# Mutating a nanobody against a NifU N-terminal domain protein

## The starting design

The target was a bacterial NIF system FeS cluster assembly NifU N-terminal domain-containing protein, and the binder was a 115-residue nanobody. Structures and binding changes were all predicted by computation, and none was confirmed by measurement.

Target sequence: MQKNEYAENTDSLQKPKNMYRMNDPDGSAYIKGLCGDSMEMYLVIQDDFVKETSFFTDGCTVSIACGATVTMLAKGKRVMDVLRLSPADVLAVLPDLPEGNVHCAILAIMTLHKALADYLLSRQA

Starting nanobody sequence: QVQLQESGGGLVQAGGSLRLSCAASGSISDYYSMTWYRQAPGKQREWVATMIDDDFFMYASSVEGRFTLSRDNAKNTVYLQMNSLKPEDTAVYYCNLTQGGNSYWGQGTQVTVSS

Structure prediction before any mutation:
Amino acid sequence: MQKNEYAENTDSLQKPKNMYRMNDPDGSAYIKGLCGDSMEMYLVIQDDFVKETSFFTDGCTVSIACGATVTMLAKGKRVMDVLRLSPADVLAVLPDLPEGNVHCAILAIMTLHKALADYLLSRQA
Amino acid sequence: QVQLQESGGGLVQAGGSLRLSCAASGSISDYYSMTWYRQAPGKQREWVATMIDDDFFMYASSVEGRFTLSRDNAKNTVYLQMNSLKPEDTAVYYCNLTQGGNSYWGQGTQVTVSS
């Protein structure tokens, strides 16, 4: 097995359809990670379930894969179950992630949780 | 509960092609990922390709350009088109489905590439 399993030439890669900045989300967040990459998460929540998700990142292919994975894992879940998602869940979907890129999974999960916190705070009476 | 059934394996000459299928049944979410792994005798399981949801595809460098993932519009079957097969592609191929934080495995399908 060769190192660096993810392609470096991303100019022609399809981007996930949910990679966009959402207008009028129920919760959103932005985090600039320690590596300089940023991640944005957007949630639409209905009846205590995540109905739609989107993300945006200025990072590499791995950051895109992490954002796609985290939003896929969150979609359709009850809000409280989203809190149980961890970087380990992302790593289980994205096999053989290089050690130097594990922080991308961490960043994506942190941003998701912050977006969820944003939702929870905004709905308080 | 999710059940996965791989099919399409077989014996093929080097340079040939096979199309593997992974059909999912049971309580299938609209949002899932599907990964193909392979395992040759005496070796550890190896990642081959992953589809995240239905529009983002990643491939191991050993198969990039030769293998292609695609999905049935019904969203319950994922295909792995394997072209330009080499003897080192010989393995049992497994599909794995991840949805809602849970992981499910098929039983595998044998691919044998003769030189």
């Amino acid at each position: 097995m060769q190192k660096n399993e993810y392609a470096e030439n991303t100019d022609s890669l399809q981007k996930p359809k949910n990679m966009y900045r959402m207008n009028d989300p129920d919760g959103s967040a932005y985090i600039k990670g320690l590596c300089g990459d940023s991640m944005e998460m957007y949630l639409v929540i209905q009846d205590d379930f995540v109905k739609e998700t989107s993300f945006f990142t200025d990072g590499c292919t791995v950051s895109i894969a992490c954002g796609a994975t985290v939003t896929m894992l969150a979609k359709g879940k009850r809000v409280m179950d989203v809190l149980r998602l961890s970087p380990a869940d992302v790593l289980a979907v994205l096999p053989d992630l290089p050690e130097g890129n594990v922080h991308c999974a961490i960043l994506a999960i942190m941003t998701l949780h912050k977006a969820l916190a944003d939702y929870l705070l905004s709905r308080q009476a | 509960q999710v059940q996965l059934q791989e099919s399409g394996g077989g014996l093929v000459q080097a340079g040939g092609s096979l199309r593997l299928s992974c059909a999912a049944s049971g309580s299938i979410s609209d949002y899932y990922s599907m990964t193909w792994y392979r395992q040759a005798p005496g070796k550890q399981r190896e990642w081959v390709a992953t589809m995240i949801d239905d529009d983002f595809f990643m491939y191991a460098s050993s198969v990039e350009g030769r293998f292609t993932l695609s999905r049935d519009n019904a969203k319950n079957t994922v295909y792995l088109q394997m072209n330009s097969l080499k003897p080192e592609d010989t393995a049992v191929y497994y599909c794995n489905l991840t949805q809602g934080g849970n992981s499910y495995w098929g039983q595998g399908t044998q691919v044998t590439v003769s030189s």

Numbering is sequential along each chain and follows no antibody scheme. In the nanobody's CDR2, I52, F56 and M58 lay against a largely nonpolar target surface formed by helical I64, A65, A68 and M72 and loop residues P16 and L94, while D55 met the target's P16 and K17. In CDR1, Y31 rested on the target's K75 and S33 on its M72. Framework Y37 met target P95. In CDR3, T98 touched target V93, and the backbone of G100 hydrogen-bonded to target K77.

Each variant was built on the best design so far, called the current lead, and compared with it.

## F to E at position 56

The prediction was that F to E at position 56 weakened binding. The binder's F56 had rested against target P16, I64 and A65, and the variant could not be placed reliably on the target. Glutamate probably suited the site poorly because these nonpolar neighbours offer nothing to offset its charge. The starting design remained the current lead.

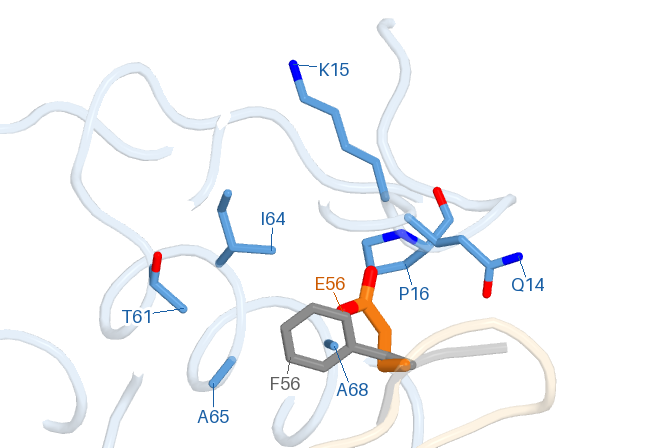
F to E at position 56, overlaid on the earlier pose near target P16, I64 and A65, with the old side chain gray, the new one orange and target residues blue. Only one of the repeated predictions is pictured each time, with dashes for its possible hydrogen bonds; the text follows the consensus of the predictions, so the two can differ.

## D to E at position 55, F to P at 56 and F to W at 57

In essence, D to E at position 55, F to P at 56 and F to W at 57 pushed predicted binding downward. No dependable pose emerged. The binder's D55 had adjoined target P16 and K17, whereas F57 only grazed target Q14. Proline removed the aromatic ring at 56 and may have distorted CDR2, but the three effects could not be separated. None was kept.

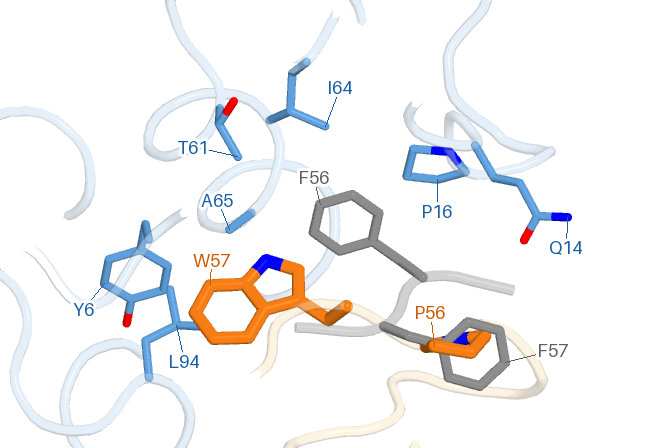
F to P at position 56 and F to W at 57, overlaid on the earlier pose near target Q14, P16, I64 and A65.

## S to V at position 33 and F to W at 56

S to V at position 33 was tried with F to W at 56; binding dropped, according to the model. The pose became uncertain. Valine might have crowded target M72, which S33 had touched, or tryptophan might have been too large for the space beside target P16 and I64. The current lead stood.

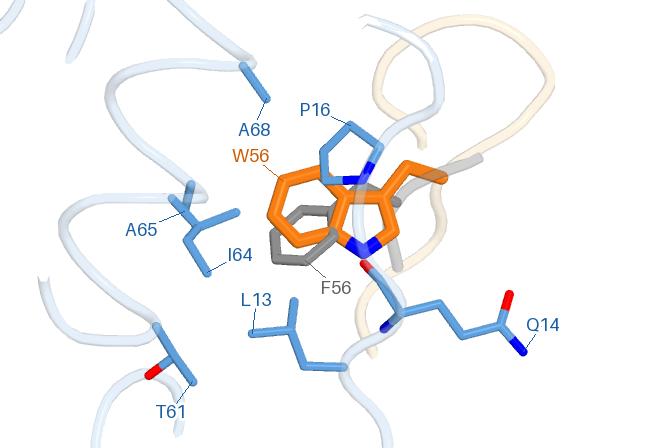
F to W at position 56, with target L13, P16, I64 and A65.

## F to L at positions 56 and 57, and G to P at 101

By prediction, F to L at positions 56 and 57, with G to P at 101, weakened binding. The binding mode was unresolved. Leucine kept position 56 nonpolar but lacked the flat ring, while proline restricted CDR3 where G101 had brushed target L73 and K77. Either could have contributed, and the set was discarded.

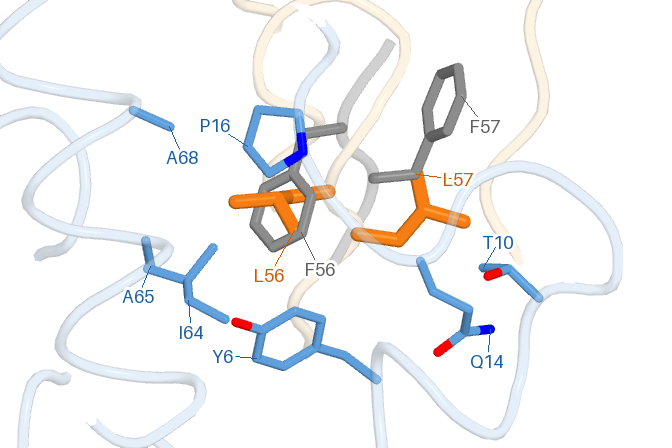
F to L at positions 56 and 57, with target Q14, P16, I64 and A65.

## G to Y at position 100

G to Y at position 100 moved predicted binding downward. The glycine backbone had hydrogen-bonded to target K77, and the variant had no trustworthy pose. A bulky ring may have been hard to accommodate at this edge of the interface, so glycine stayed.

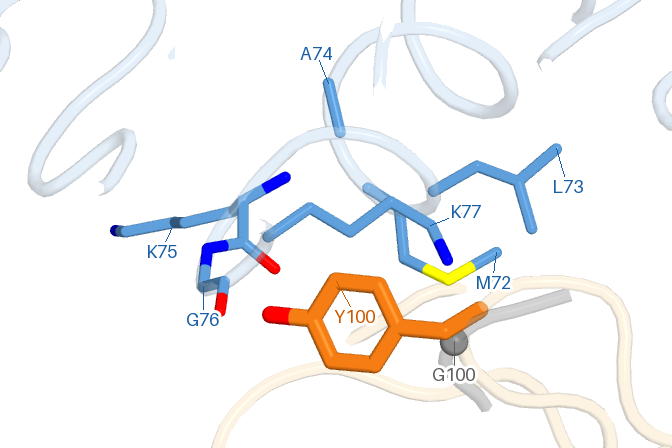
G to Y at position 100, overlaid on the earlier pose near target L73, K75 and K77.

## T to D at position 98

T to D at position 98 was tried; modelled binding rose. Aspartate touched target V93 as threonine had, so the local contact did not explain the gain. The whole pose shifted, however: the binder's F57 backbone gained a hydrogen bond to target Q14 and its E64 reached target A7, while I52 left target M72. This variant became the current lead.

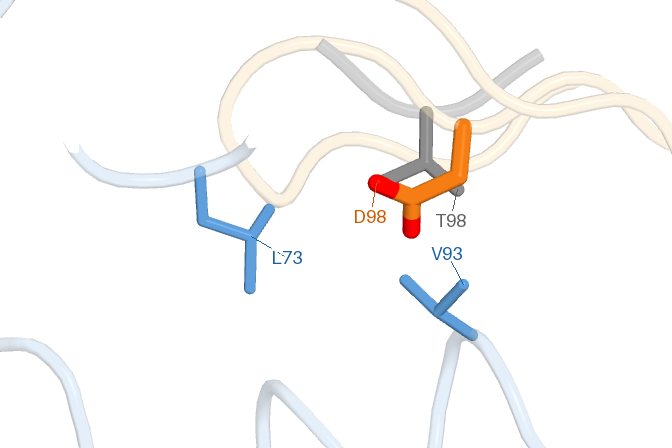
T to D at position 98, with target L73 and V93.

## Y to L at position 59

The prediction was that Y to L at position 59 greatly weakened binding. In the current lead, this CDR2 residue formed a backbone-to-backbone hydrogen bond with target A7. Leucine has the same backbone groups, yet no reliable pose was found, suggesting that the tyrosine ring helped hold the segment in shape. Tyrosine was retained.

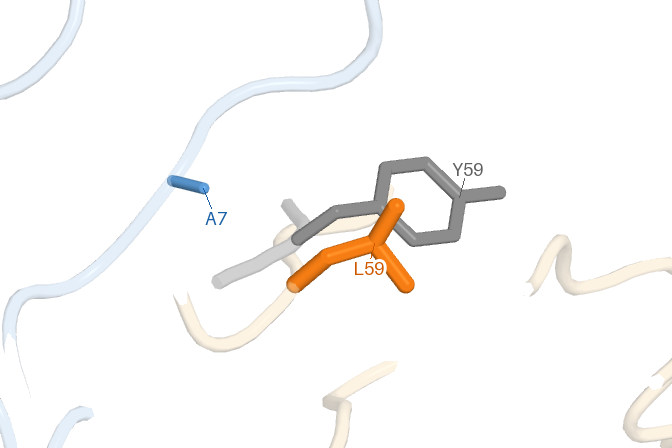
Y to L at position 59, with target A7.

## D to N at position 55 and M to F at 58

Together, D to N at position 55 and M to F at 58 pushed predicted binding sharply downward. The binder's D55 had hydrogen-bonded to the backbone of target K17, and M58 had lain against target Y6 and L94. The mutations removed a charge and introduced a rigid ring, but without a credible pose neither could be blamed. The current lead was unchanged.

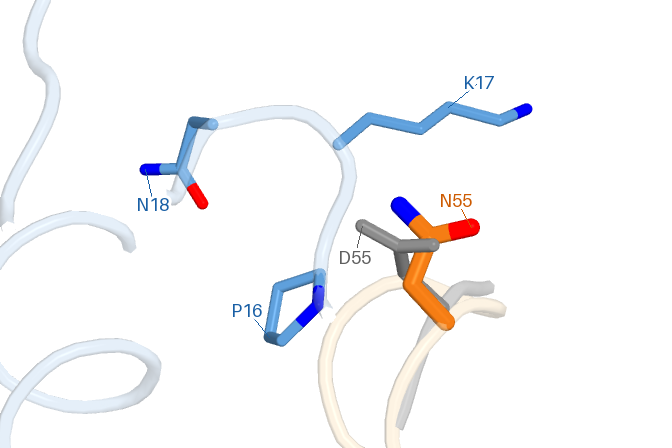
D to N at position 55, overlaid on the earlier pose near target P16, K17 and N18.

## I to Y at position 52 and G to N at 101

I to Y at position 52 was tried with G to N at 101; binding fell steeply in the model. The variant could not be positioned with confidence. The binder's I52 had nestled against target A65, A68 and L94, where tyrosine was plausibly too bulky, although losing glycine near target L73 may also have mattered. Both mutations were dropped.

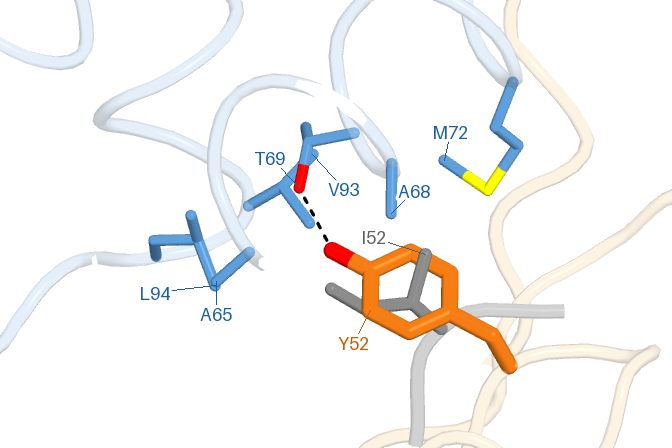
I to Y at position 52, with target A65, A68, M72 and L94.

## I to T at position 52

On its own, I to T at position 52 was predicted to weaken binding. The pose was again uncertain. Threonine is branched like isoleucine but smaller and polar, so it probably covered target A65, A68 and L94 less well. Isoleucine stayed.

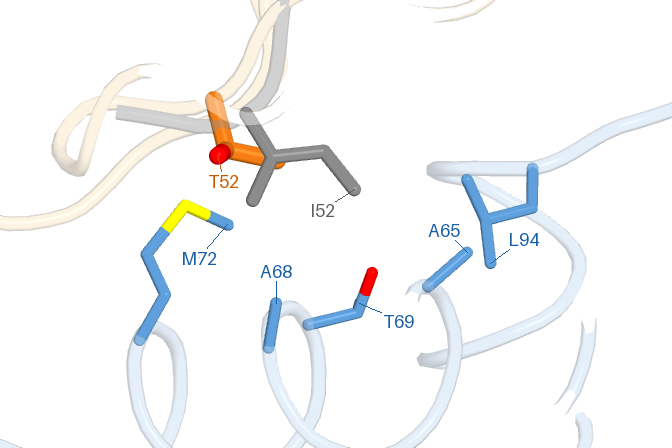
I to T at position 52, overlaid on the earlier pose near target A65, A68 and L94.

## D to P at position 53 and F to P at 56

In essence, D to P at position 53 and F to P at 56 drove predicted binding far downward. The binder's D53 had touched target M72, and F56 had spanned target Q14, P16, I64 and A65. No settled pose remained, perhaps because the prolines both removed these side chains and constrained CDR2. Neither was kept.

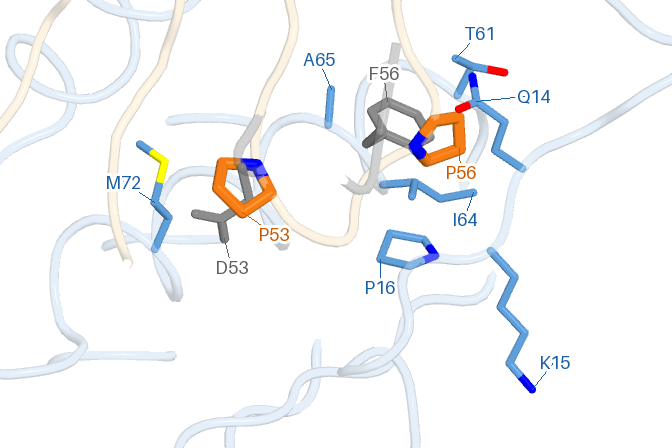
D to P at position 53 and F to P at 56, overlaid on the earlier pose near target P16, I64, A65 and M72.

## Y to S at position 31

Y to S at position 31 was tried; modelled binding held about steady. The tyrosine's contact with target K75 gave way to a faint one with M72, and the binder's M58 lost target L94. The ring apparently contributed little, but the variant did not displace the current lead.

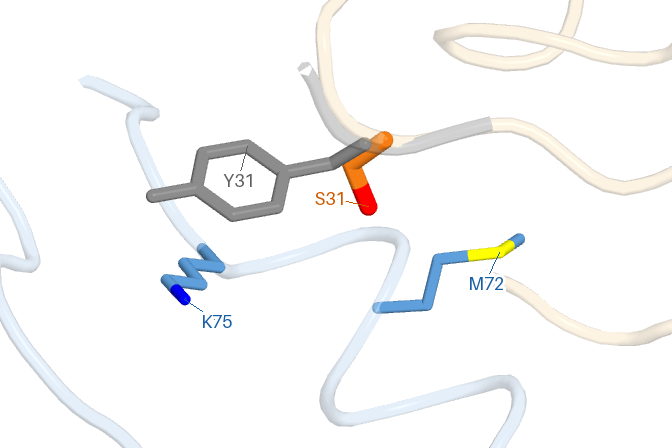
Y to S at position 31, with target M72 and K75.

## S to F at position 29, D to N at 55 and M to F at 58

The prediction was that S to F at position 29, D to N at 55 and M to F at 58 greatly strengthened binding. N55 kept the hydrogen bond to the target's K17 backbone and added one to N18. F58 lay against target Y6, A65 and P95, a suitable setting for an aromatic ring. The binder's I52 gained target T69 and M72, and its D54 backbone bonded to K17, although the S33 contact with M72 and the F57 bond to Q14 were lost.

The same mutations at 55 and 58 had fared very poorly without F29, so position 29 made the difference in this combination. The contacts did not explain why, since neither serine nor phenylalanine there steadily touched the target. An effect on CDR1 shape was one possibility. All three mutations entered the current lead.

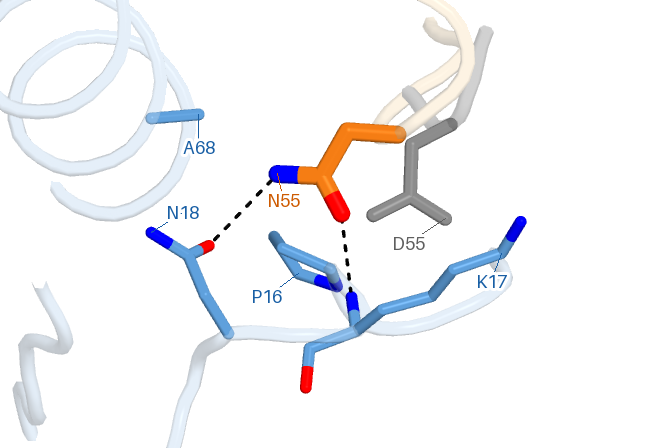
D to N at position 55, with target P16, K17 and N18.

## I to V at position 52 and F to H at 56

I to V at position 52 and F to H at 56 sent predicted binding sharply downward. The binder's I52 and F56 had together covered the target helix from I64 to M72, and the variant lacked a convincing pose. A shorter side chain at 52 and a more polar ring at 56 probably eroded that nonpolar cover. The current lead stood.

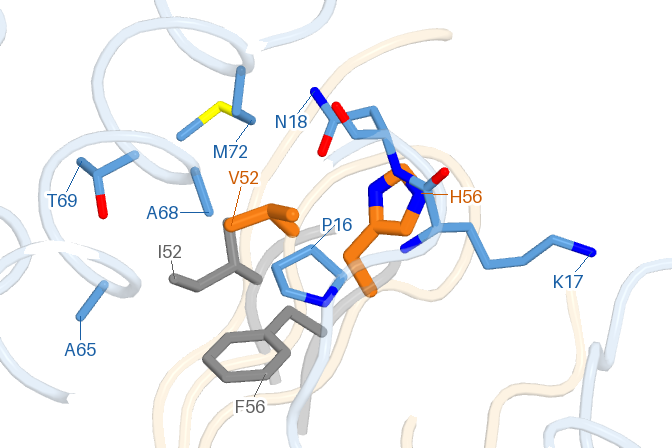
I to V at position 52 and F to H at 56, with target P16, A65, A68 and M72.

## Y to S at position 31, revisited

Y to S at position 31 was tried on the newer lead; binding stayed about level, according to the model. Serine again gave up target K75 and only skimmed M72, while the binder's F58 gained target L94. The tyrosine again seemed dispensable, but the mutation was not adopted.

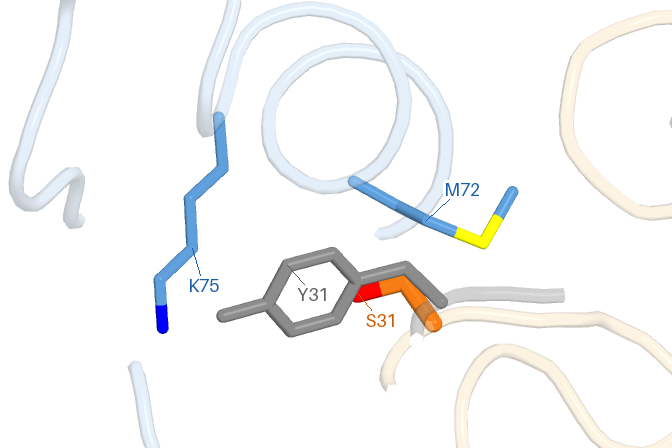
Y to S at position 31, with target M72 and K75.

## Y to N at position 31 and G to N at 100

By prediction, Y to N at position 31 and G to N at 100 strengthened binding. N31 only lightly touched target M72 and K75. N100 grazed target K77, where glycine no longer made a steady contact, and the binder's A60 reached target N4. Small polar amides plausibly suited this lysine-bearing edge, but such light contacts did not clearly explain the gain. Both were carried forward.

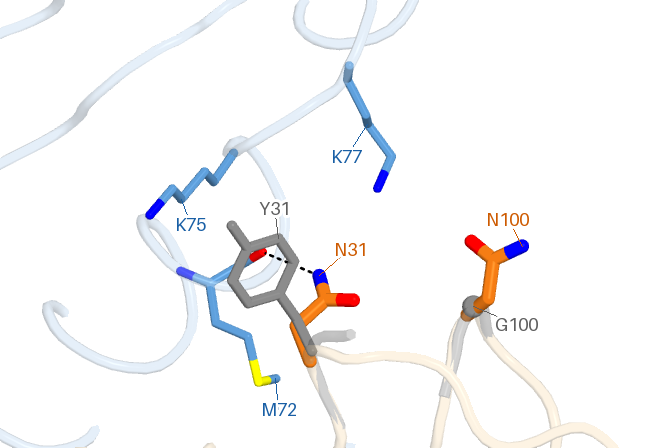
Y to N at position 31 and G to N at 100, with target M72, K75 and K77.

## T to V at position 50 and D to I at 98

Together, T to V at position 50 and D to I at 98 pushed predicted binding upward. V50 kept threonine's contact with target P95, and I98 sat against target V93, which aspartate had by then only brushed. Both mutations gave a nonpolar target residue a nonpolar partner, a likely source of their joint benefit. The binder's S33 regained target M72 and W47 gained target D96, while E46 lost a hydrogen bond to target N4. This variant became the current lead.

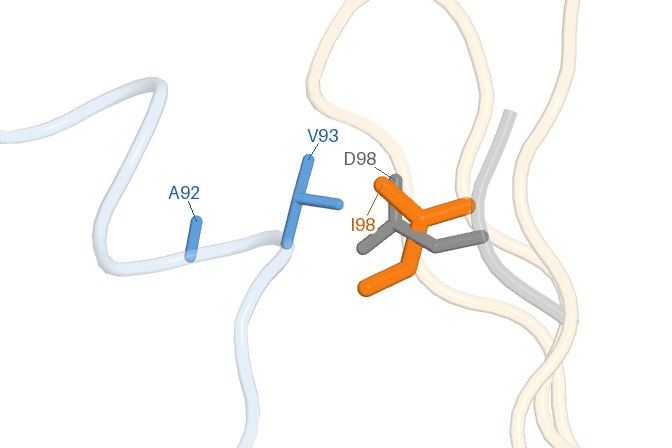
D to I at position 98, with target A92 and V93.

## I to V at position 52 and N to D at 100

I to V at position 52 was tried with N to D at 100; modelled binding dropped. D100 formed a salt bridge with target K77, and V52 touched target A68, T69 and M72. Elsewhere, however, the binder's W47 lost target Y6, F58 lost target A65, and the D54 backbone lost its bond to target K17. An exposed salt bridge may have been too little compensation. Neither mutation was kept.

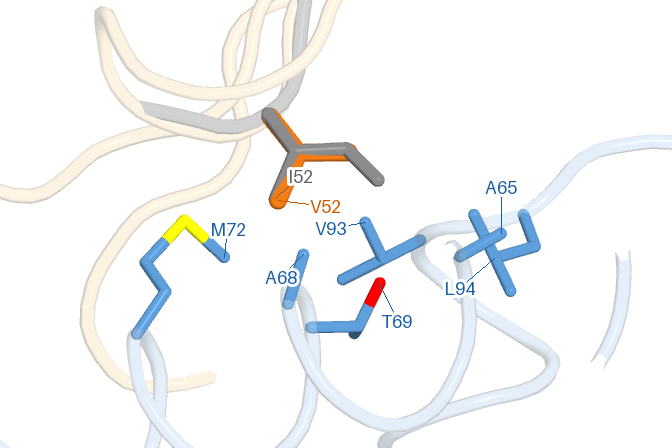
I to V at position 52, with target A68, T69 and M72.

## N to K at position 31, T to Y at 35 and I to Y at 98

The prediction was that N to K at position 31, T to Y at 35 and I to Y at 98 greatly weakened binding. No reliable pose was obtained. In the current lead, N31 hydrogen-bonded to the backbone of target M72 and K75, and lysine would have brought like charge near K75. The tyrosines may also have crowded target V93 and P95, which T35 had just reached. The set was discarded.

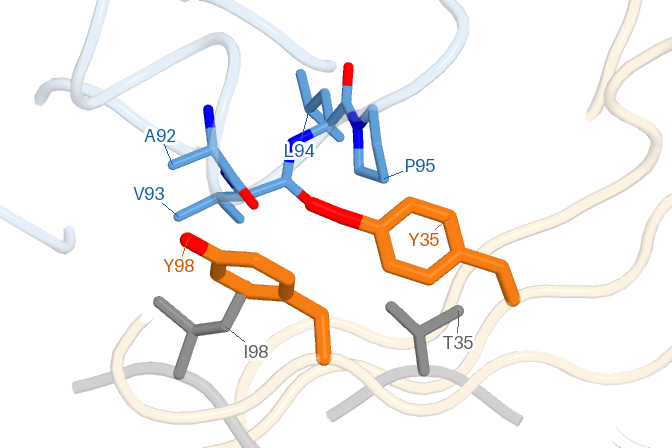
T to Y at position 35 and I to Y at 98, with target V93, L94 and P95.

## The final design

The best design overall was the lead obtained with V50 and I98, which also carried F29, N31, N55, F58 and N100. It had a confidently modelled interface and was predicted to bind far better than the start.

Final nanobody sequence: QVQLQESGGGLVQAGGSLRLSCAASGSIFDNYSMTWYRQAPGKQREWVAVMIDDNFFFYASSVEGRFTLSRDNAKNTVYLQMNSLKPEDTAVYYCNLIQNGNSYWGQGTQVTVSS

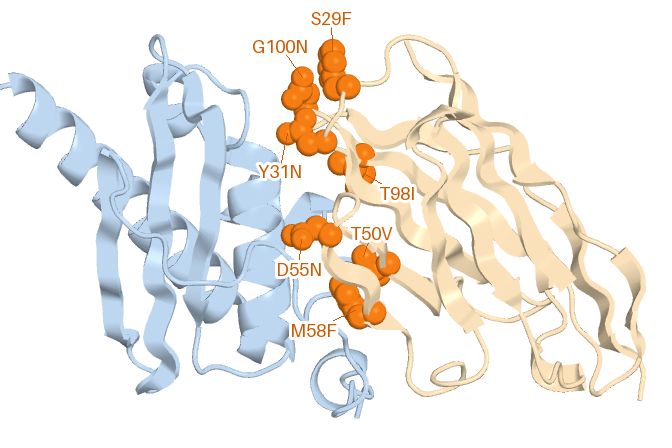
The final complex, with the target pale blue, the binder pale orange and side chains that differ from the start shown as orange spheres.

## What this target wants from a binder

The predictions favored a nonpolar centre built on CDR2. The binder's F56 covered target L13, P16, I64, A65 and A68, and I52 covered A68 and M72. Every variant that replaced either residue fared worse, although only glutamate at 56 and threonine at 52 were tested alone. Beside them, the preferred combination placed an aromatic F58 against target Y6, A65 and L94, and branched aliphatic V50 and I98 against P95 and V93. Framework W47 extended this surface across target Y6 and P95.

At the rim, the predictions favored small, neutral hydrogen-bonding side chains: N55 for the target's K17 backbone and N18, N31 for its M72 and K75 backbone, and N100 near K77. N55 and F58 helped only when accompanied by F29, and Y59 was worth preserving.

The changes to avoid, on these predictions, were charge or polarity in the nonpolar centre, proline in CDR2, and tyrosine at position 100. Variants with added bulk at 52, 56, or 35 and 98 also fared poorly, and the one that gained a salt bridge to K77 while losing contacts elsewhere fell behind.